# Fitting a nanobody to an endolysin loop

A loop that mixes charged side chains, amides, glycines and a few greasy residues poses an awkward chemical problem. A binder has to replace the water around the polar groups, cover the nonpolar ones and find room for its own atoms. Here that loop belongs to an endolysin, and the binder is a 120-residue nanobody.

Target sequence: MLVARPDPIGIVTACNGDTKDVYAGQRFTRDECRARLEQRLIEHAEPVLTCTPGLRGRTYQLAAAVSFAYNIGPRAYCGSTTARRFNAGDWRGACRAINESDNGRPQWVTAGGRVLPGLVKRRATERAICERGL

Starting nanobody: QVQLQESGGGSVQAGGSLRLSCVASGSILSLQIMDWYRQAPGKQRELVAGIGTDGITYYGDFVKGRFTISRDNAKNTVYLQMDSLKPEDTAVYYCAADLGREGGGDPDYWGHGTQVTVSS

A model of the two together, with the target as the first chain:
Amino acid sequence: MLVARPDPIGIVTACNGDTKDVYAGQRFTRDECRARLEQRLIEHAEPVLTCTPGLRGRTYQLAAAVSFAYNIGPRAYCGSTTARRFNAGDWRGACRAINESDNGRPQWVTAGGRVLPGLVKRRATERAICERGL
Amino acid sequence: QVQLQESGGGSVQAGGSLRLSCVASGSILSLQIMDWYRQAPGKQRELVAGIGTDGITYYGDFVKGRFTISRDNAKNTVYLQMDSLKPEDTAVYYCAADLGREGGGDPDYWGHGTQVTVSS
């Protein structure tokens, strides 16, 4: 059995919501948040960097992609429109595709034909961090 | 194979209401999400509303509570109740559905559309 690794969404959420970090007793600058993301993402990043190598050095896009791939699975991530657009250098289009189809339909938010509100919120958070600095 | 057939379109004065229906037929047991889209002349097709098998809905930003999607799974029918109609709502309205492919994406099946015309 492989060692279980924690879900990165907590790190992504903390960096996306700076006011909550102030309540935790410390305000994070952009550089501090970036450093924390880089440190925590190394252990989850290999499958993502294998299929989307251009994310190396792109801390926020990598963090979003790692959280996304953790939740949907690395194989599904590597076959996704998001991964394809990262590889084409379409950064904004890749981020949009985390939760939105070409025709504006919510995507990656369902299981078994059900729209899951928890996934809607998770995709929106992942997209928000992905778009940071673009 | 899945066929989608819209009905209920027509002409109405601004402020009025219409109810669209879409009946799915064919190999429908795999259908999961059903949607309404619209396309005005010279514009891209845009999402109006969608609904999952358990009744959870989503709407395009422009709807602002004026439209309500609903679904009768026993009849394989999805409805769009359109209230407080504006001339800007004039478009061909399309029913759409998917098979629940991993990750979703754009719908797999499309109806032929029904014209809605809203006069000032």

All structures and binding outcomes here come from computation, and none is measured. Numbering is sequential along each chain and follows no antibody scheme. Each step mutates the incumbent, the best design so far, and is compared with it. Mutations carry forward only when the variant takes its place. Residues belong to the nanobody unless marked as the target's.

## 1. What does G103R do in CDR3?

Result: G103R is predicted to bind far worse. G103 makes a backbone-to-backbone hydrogen bond with target W108, while the arginine variant has no reliable pose. That close approach may depend on glycine's small size or flexibility.

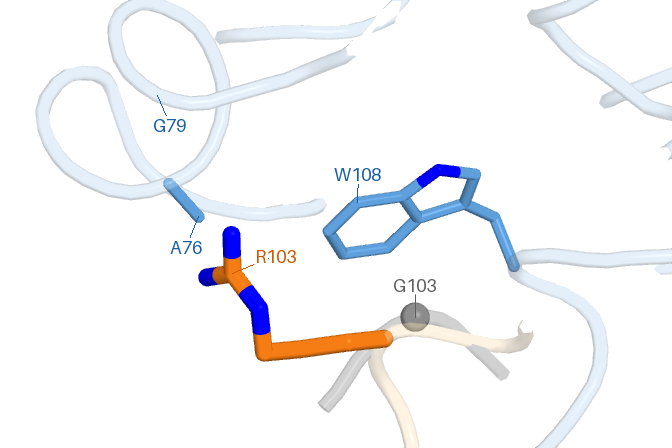
G103R near target A76, G79 and W108, with the old side chain gray, the new one orange and target residues blue. Only one of the repeated predictions is pictured each time, with dashes for its possible hydrogen bonds; some don't hold up in repeat predictions, and the text doesn't count them.

## 2. How does D98N fare in CDR3?

Result: D98N brings a large predicted loss. D98 lies against target R105 and forms a salt bridge with it. Asparagine keeps the size and drops the charge, but the variant cannot be placed confidently, so the cause remains unsettled.

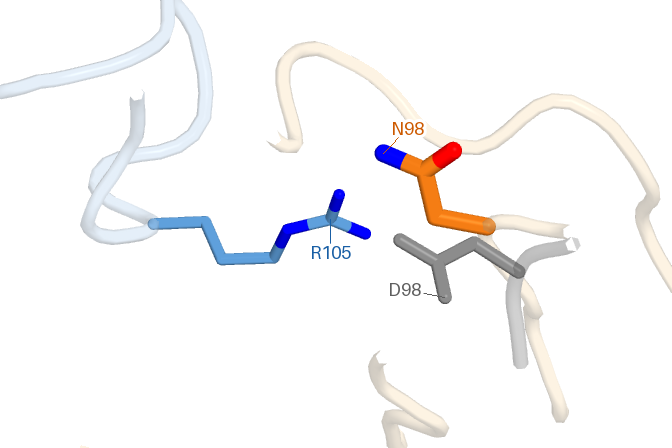
D98N beside target R105.

## 3. What follows from D106Q in CDR3?

Result: Predicted affinity decreases with D106Q. D106 hydrogen-bonds to target S101 and to both the side chain and backbone of target N103. Glutamine removes a like-charge pairing with target D102 but keeps only one bond, to target N103. Contacts elsewhere shift both ways. The shorter aspartate seems to fit this polar cluster better.

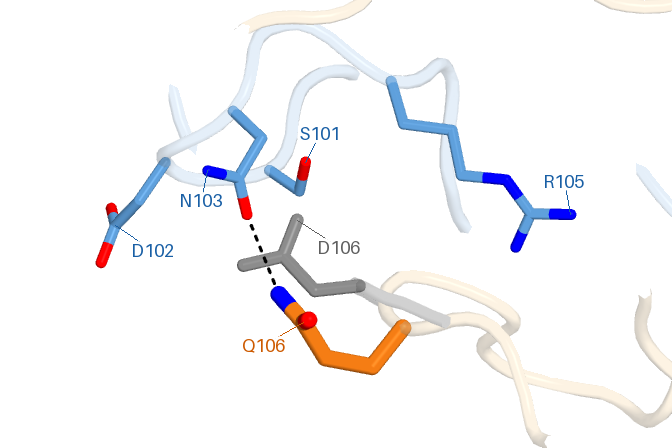
D106Q with target S101, D102, N103 and R105.

## 4. Does S30R matter in CDR1?

Result: S30R is computed to be favorable and joins the incumbent. Neither serine nor arginine touches the target consistently, so the contacts do not explain the gain.

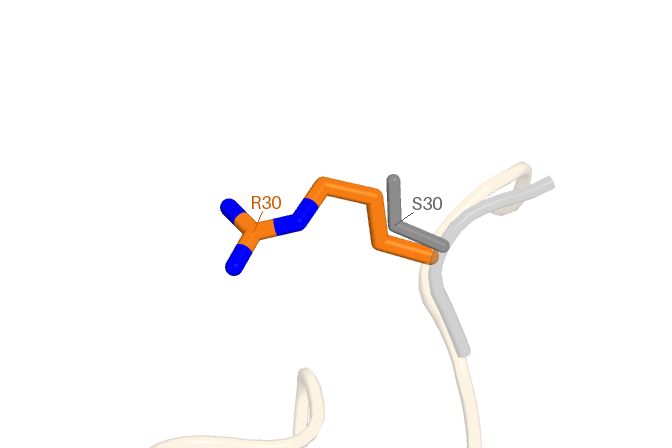
S30R, with no target residue close enough to draw.

## 5. What happens with I33P in CDR1?

Result: I33P is predicted to bind better and is carried forward. I33 touches target R105, T110 and G113, whereas proline touches only the last. Q32 loses its hold on target G113, but framework Q44 and L47 gain hydrogen bonds to the backbone of target D102 and N103, respectively. D35 packs against target R105, and D106 no longer crowds target D102. The benefit may come from this reseating of the nanobody.

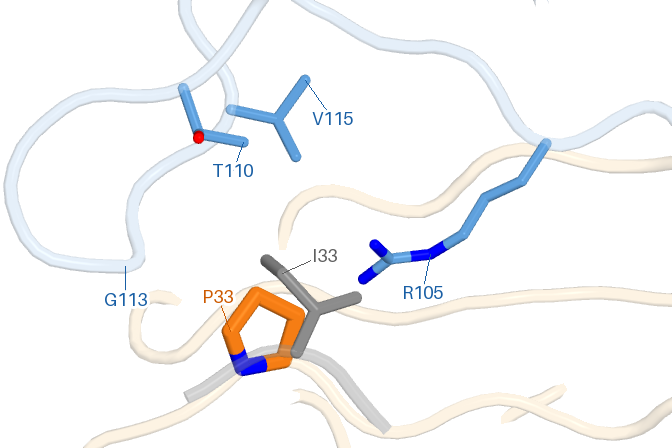
I33P with target R105, T110, G113 and V115.

## 6. How does D35E compare in CDR1?

Result: Predicted affinity decreases sharply with D35E. D35 packs against target R105 and forms a salt bridge with it. Glutamate keeps the charge yet yields no dependable pose, which suggests that the acid's reach matters here.

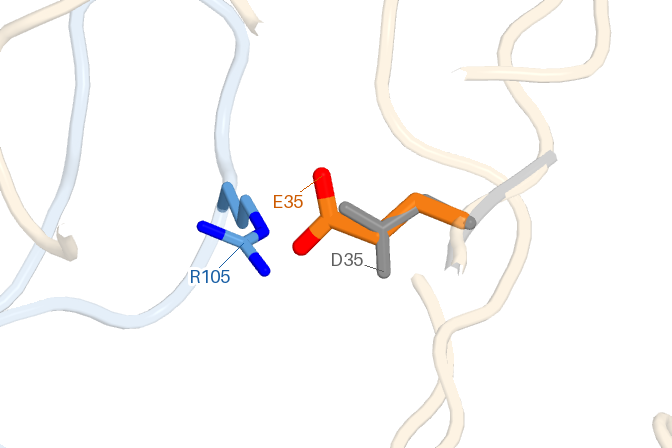
D35E overlaid on the earlier pose, beside target R105.

## 7. What does P33Y do in CDR1?

Result: P33Y is computed to be strongly unfavorable. Proline rests on target G113, and with tyrosine no convincing complex emerges. A spot that accommodates isoleucine or proline may be too tight for an aromatic ring.

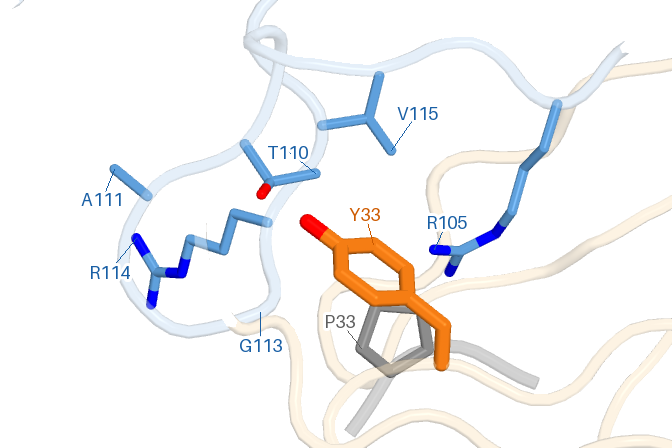
P33Y overlaid on the earlier pose, near target R105, T110, G113 and V115.

## 8. How do P33G, D54G, Y58R and D98E combine?

Result: The combination gives a large predicted loss. In the incumbent, P33 touches target G113, D54 touches target R114, Y58 contacts target R105, P106 and V115, and D98 pairs with target R105. The variant has no reliable pose, and no single mutation can be blamed.

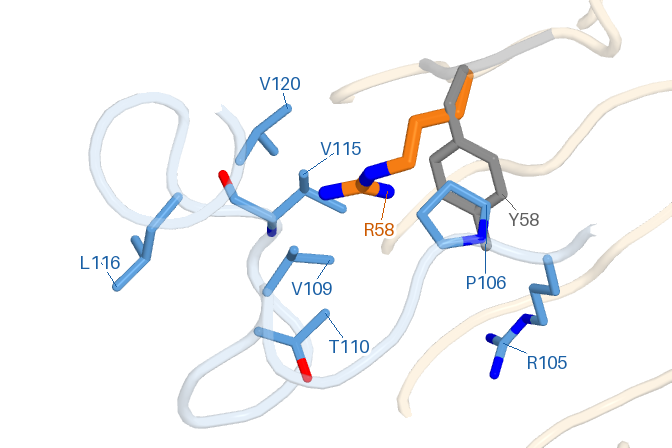
Y58R overlaid on the earlier pose, near target R105, P106 and V115.

## 9. What changes with Y58W in CDR2?

Result: Y58W is predicted to bind worse. Tryptophan still covers target P106 and V115 but loses tyrosine's hydrogen bond to target R105. P33 also loses contact with target G113, and T53 loses its hydrogen bonds there. Both the hydroxyl and the smaller ring probably help tyrosine fit.

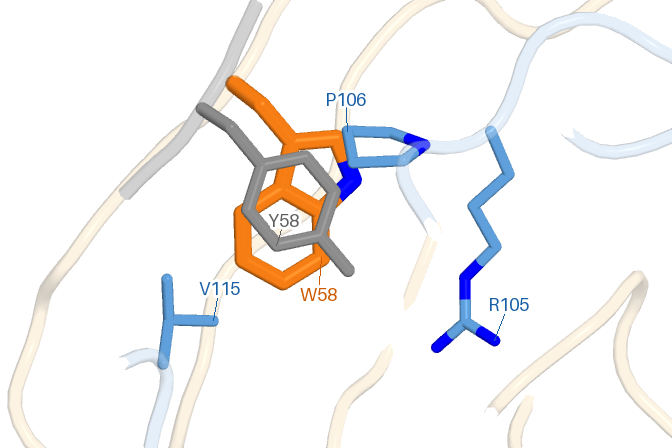
Y58W with target R105, P106 and V115.

## 10. What comes of P33I, D54N, D98R and E102D together?

Result: Predicted affinity increases, and this variant becomes the incumbent. The restored I33 touches target T110 as well as G113. N54 stays against target R114 and adds a hydrogen bond to the backbone of target V115. Where E102 rested on target W108, the shorter D102 packs on target T110 and A111 and hydrogen-bonds to target T110 and the backbone of target G112 and G113.

R98, meanwhile, trades a salt bridge for a like charge beside target R105, so an acid at 98 is dispensable in this setting. The new bonds may outweigh that cost, but no mutation can be credited alone.

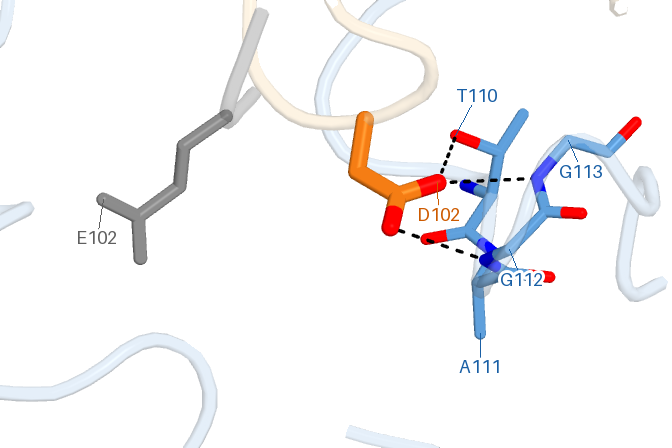
E102D with target T110, A111, G112 and G113, the old binder overlaid on the new pose.

## 11. How does P107W play out in CDR3?

Result: P107W causes a large predicted loss. Proline packs against target R105, while tryptophan makes no lasting contact. D35 and Y37 also lose their packing on that arginine, and Q44 its bond to the backbone of target D102. The compact ring may help organize this whole patch.

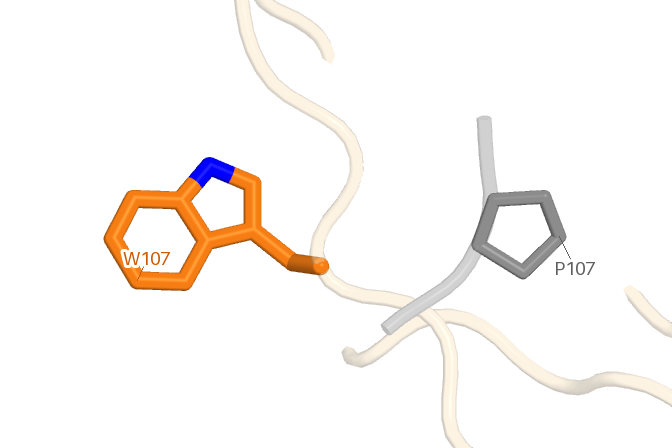
P107W, the old binder overlaid on the new pose, with no target residue close enough to draw.

## 12. What do T53V, Y58G, D106N and P107E do as a set?

Result: The set is predicted to bind far worse. It alters T53, bonded to target G113, and D106, bonded to target S101 and N103, along with Y58 and P107, which both contact target R105. With no trustworthy pose, their effects cannot be separated.

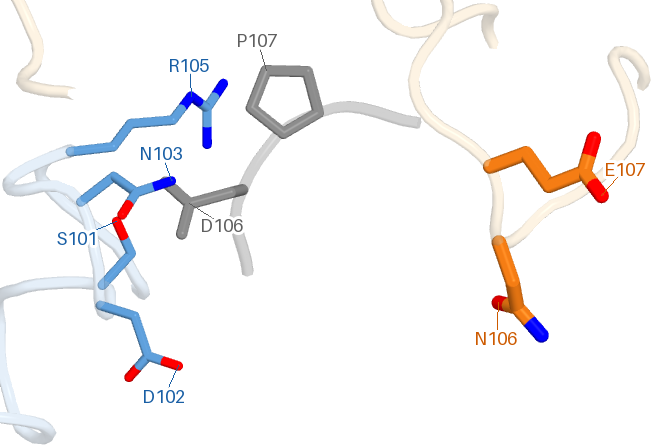
D106N and P107E overlaid on the earlier pose, near target S101, D102, N103 and R105.

## 13. Does I56V make a difference in CDR2?

Result: I56V leaves predicted affinity about the same, and the incumbent stays. Isoleucine touches target V115 and P117, while valine reaches only V115. The extra contact apparently contributes little.

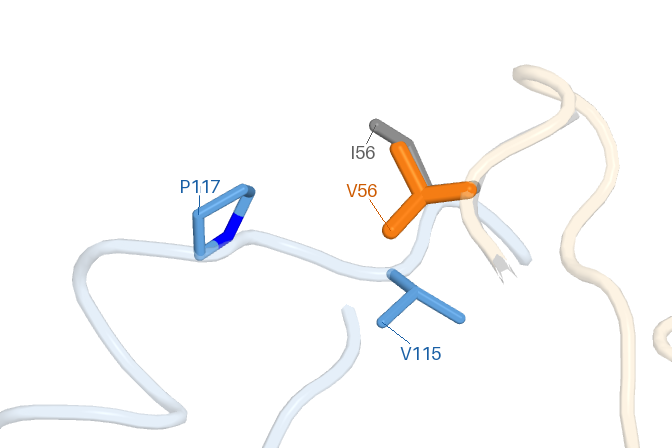
I56V with target V115 and P117.

## 14. What is the effect of R101Q in CDR3?

Result: R101Q is computed to be unfavorable. Arginine has no persistent target contact, and glutamine only grazes target T110. Elsewhere, R45 gains a backbone hydrogen bond to target N103, but Q44 loses its bonds to target D102 and N103, and Y37 leaves target R105. The effect looks indirect.

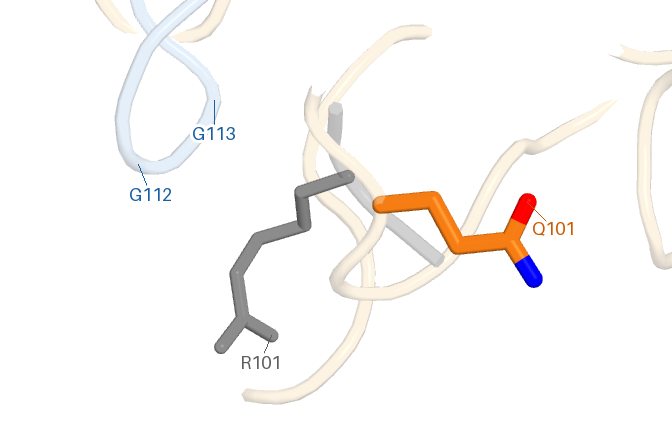
R101Q near target G112 and G113.

## 15. How does D106Y fare in CDR3?

Result: Predicted affinity decreases steeply with D106Y. Aspartate's hydrogen bonds to target S101 and N103 give way to an uncertain pose. As with glutamine, a larger side chain seems poorly suited to this cluster.

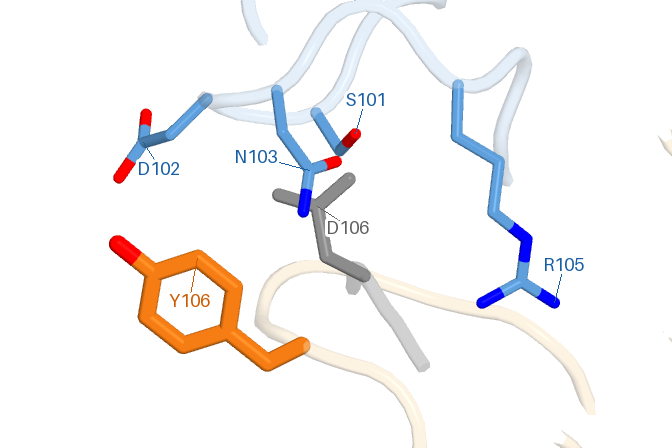
D106Y with target S101, D102, N103 and R105.

## 16. What does G104L do in CDR3?

Result: G104L is predicted to bind far worse. G104 only brushes target Q107 and W108, yet the leucine variant cannot be placed with confidence. Glycine may permit the loop shape that lets its neighbors bond to the target.

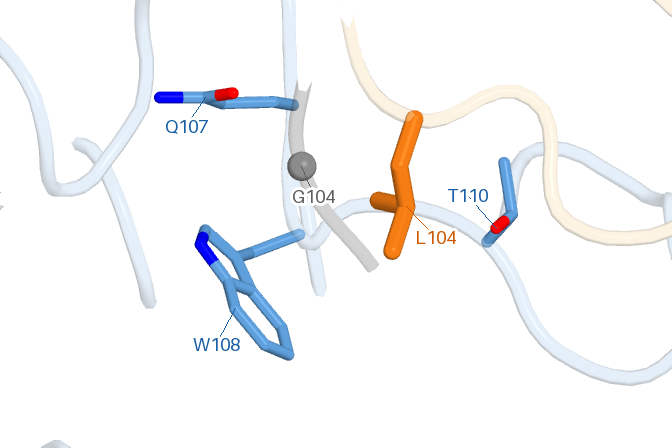
G104L near target Q107, W108 and T110.

## 17. How do I56F, R101Q, G103Y and G104Q add up?

Result: Together they are computed to be strongly unfavorable, with no reliable pose. The mutations enlarge I56, which covers target V115 and P117, repeat R101Q, and replace both glycines beside target W108. The loss agrees with the single mutations at 101, 103 and 104 but isolates none of these changes.

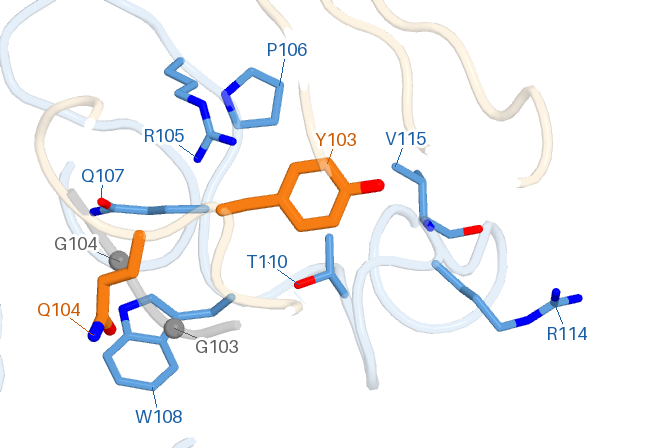
G103Y and G104Q overlaid on the earlier pose, near target Q107, W108 and T110.

## 18. What follows from T53V, N54R, G105Y and P107F?

Result: The four bring a large predicted loss and no convincing complex. In the incumbent, T53 and N54 bond to the backbone of target G113 and V115, G105's backbone bonds to target R105 and Q107, and P107 packs on target R105. Added bulk in CDR3 is a plausible cause, though it is not tested separately.

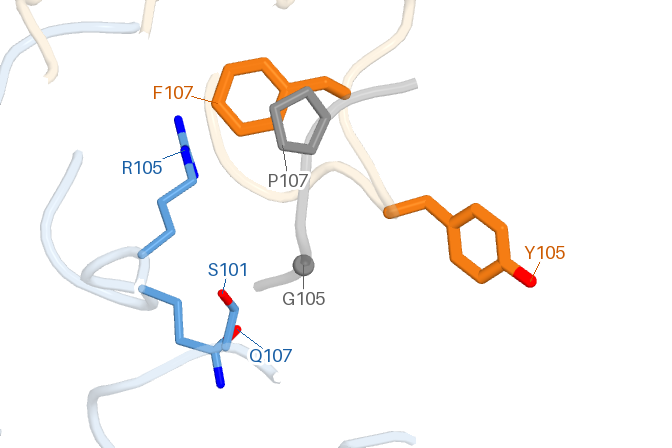
G105Y and P107F overlaid on the earlier pose, near target S101, R105 and Q107.

## What this target wants

The best design is the incumbent from step 10. It differs from the start by S30R, D54N, D98R and E102D, with position 33 back at isoleucine. Its modelled interface is confident, and it is predicted to bind far better than the starting nanobody.

Final nanobody: QVQLQESGGGSVQAGGSLRLSCVASGSILRLQIMDWYRQAPGKQRELVAGIGTNGITYYGDFVKGRFTISRDNAKNTVYLQMDSLKPEDTAVYYCAARLGRDGGGDPDYWGHGTQVTVSS

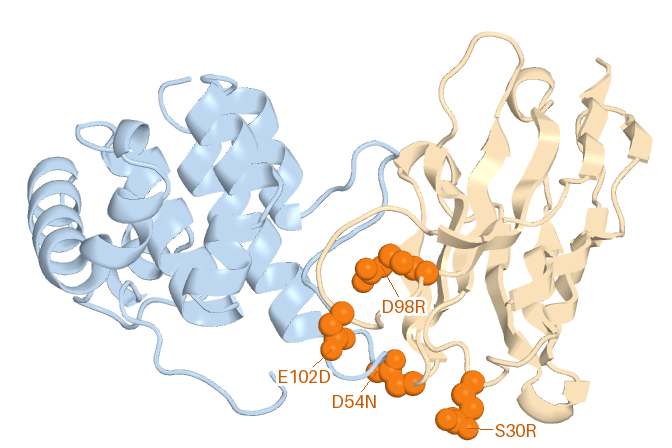
The final complex, with the target pale blue, the binder pale orange and side chains that differ from the start as orange spheres.

Around target R105, the predictions favor a short acid at 35, tyrosine at 58 and proline at 107, supported by framework Y37 and L47. They favor aspartate at 106 for target S101 and N103, with Q44 bonding nearby, and glycines at 103 and 104 in the stretch that runs along target Q107 and W108.

Target T110 to V115 is met by hydrogen bonds from T53, N54 and D102 and by a compact nonpolar residue at 33. N54, D102 and R98 are supported only as a package with the return of I33. Either isoleucine or valine serves at 56, and arginine is preferred at 30 and 101 despite making no steady contact.

Above all, the predictions argue against extra bulk at 33, 35, 58, 103, 104, 106 and 107, even when the larger residue keeps the same charge or aromatic character.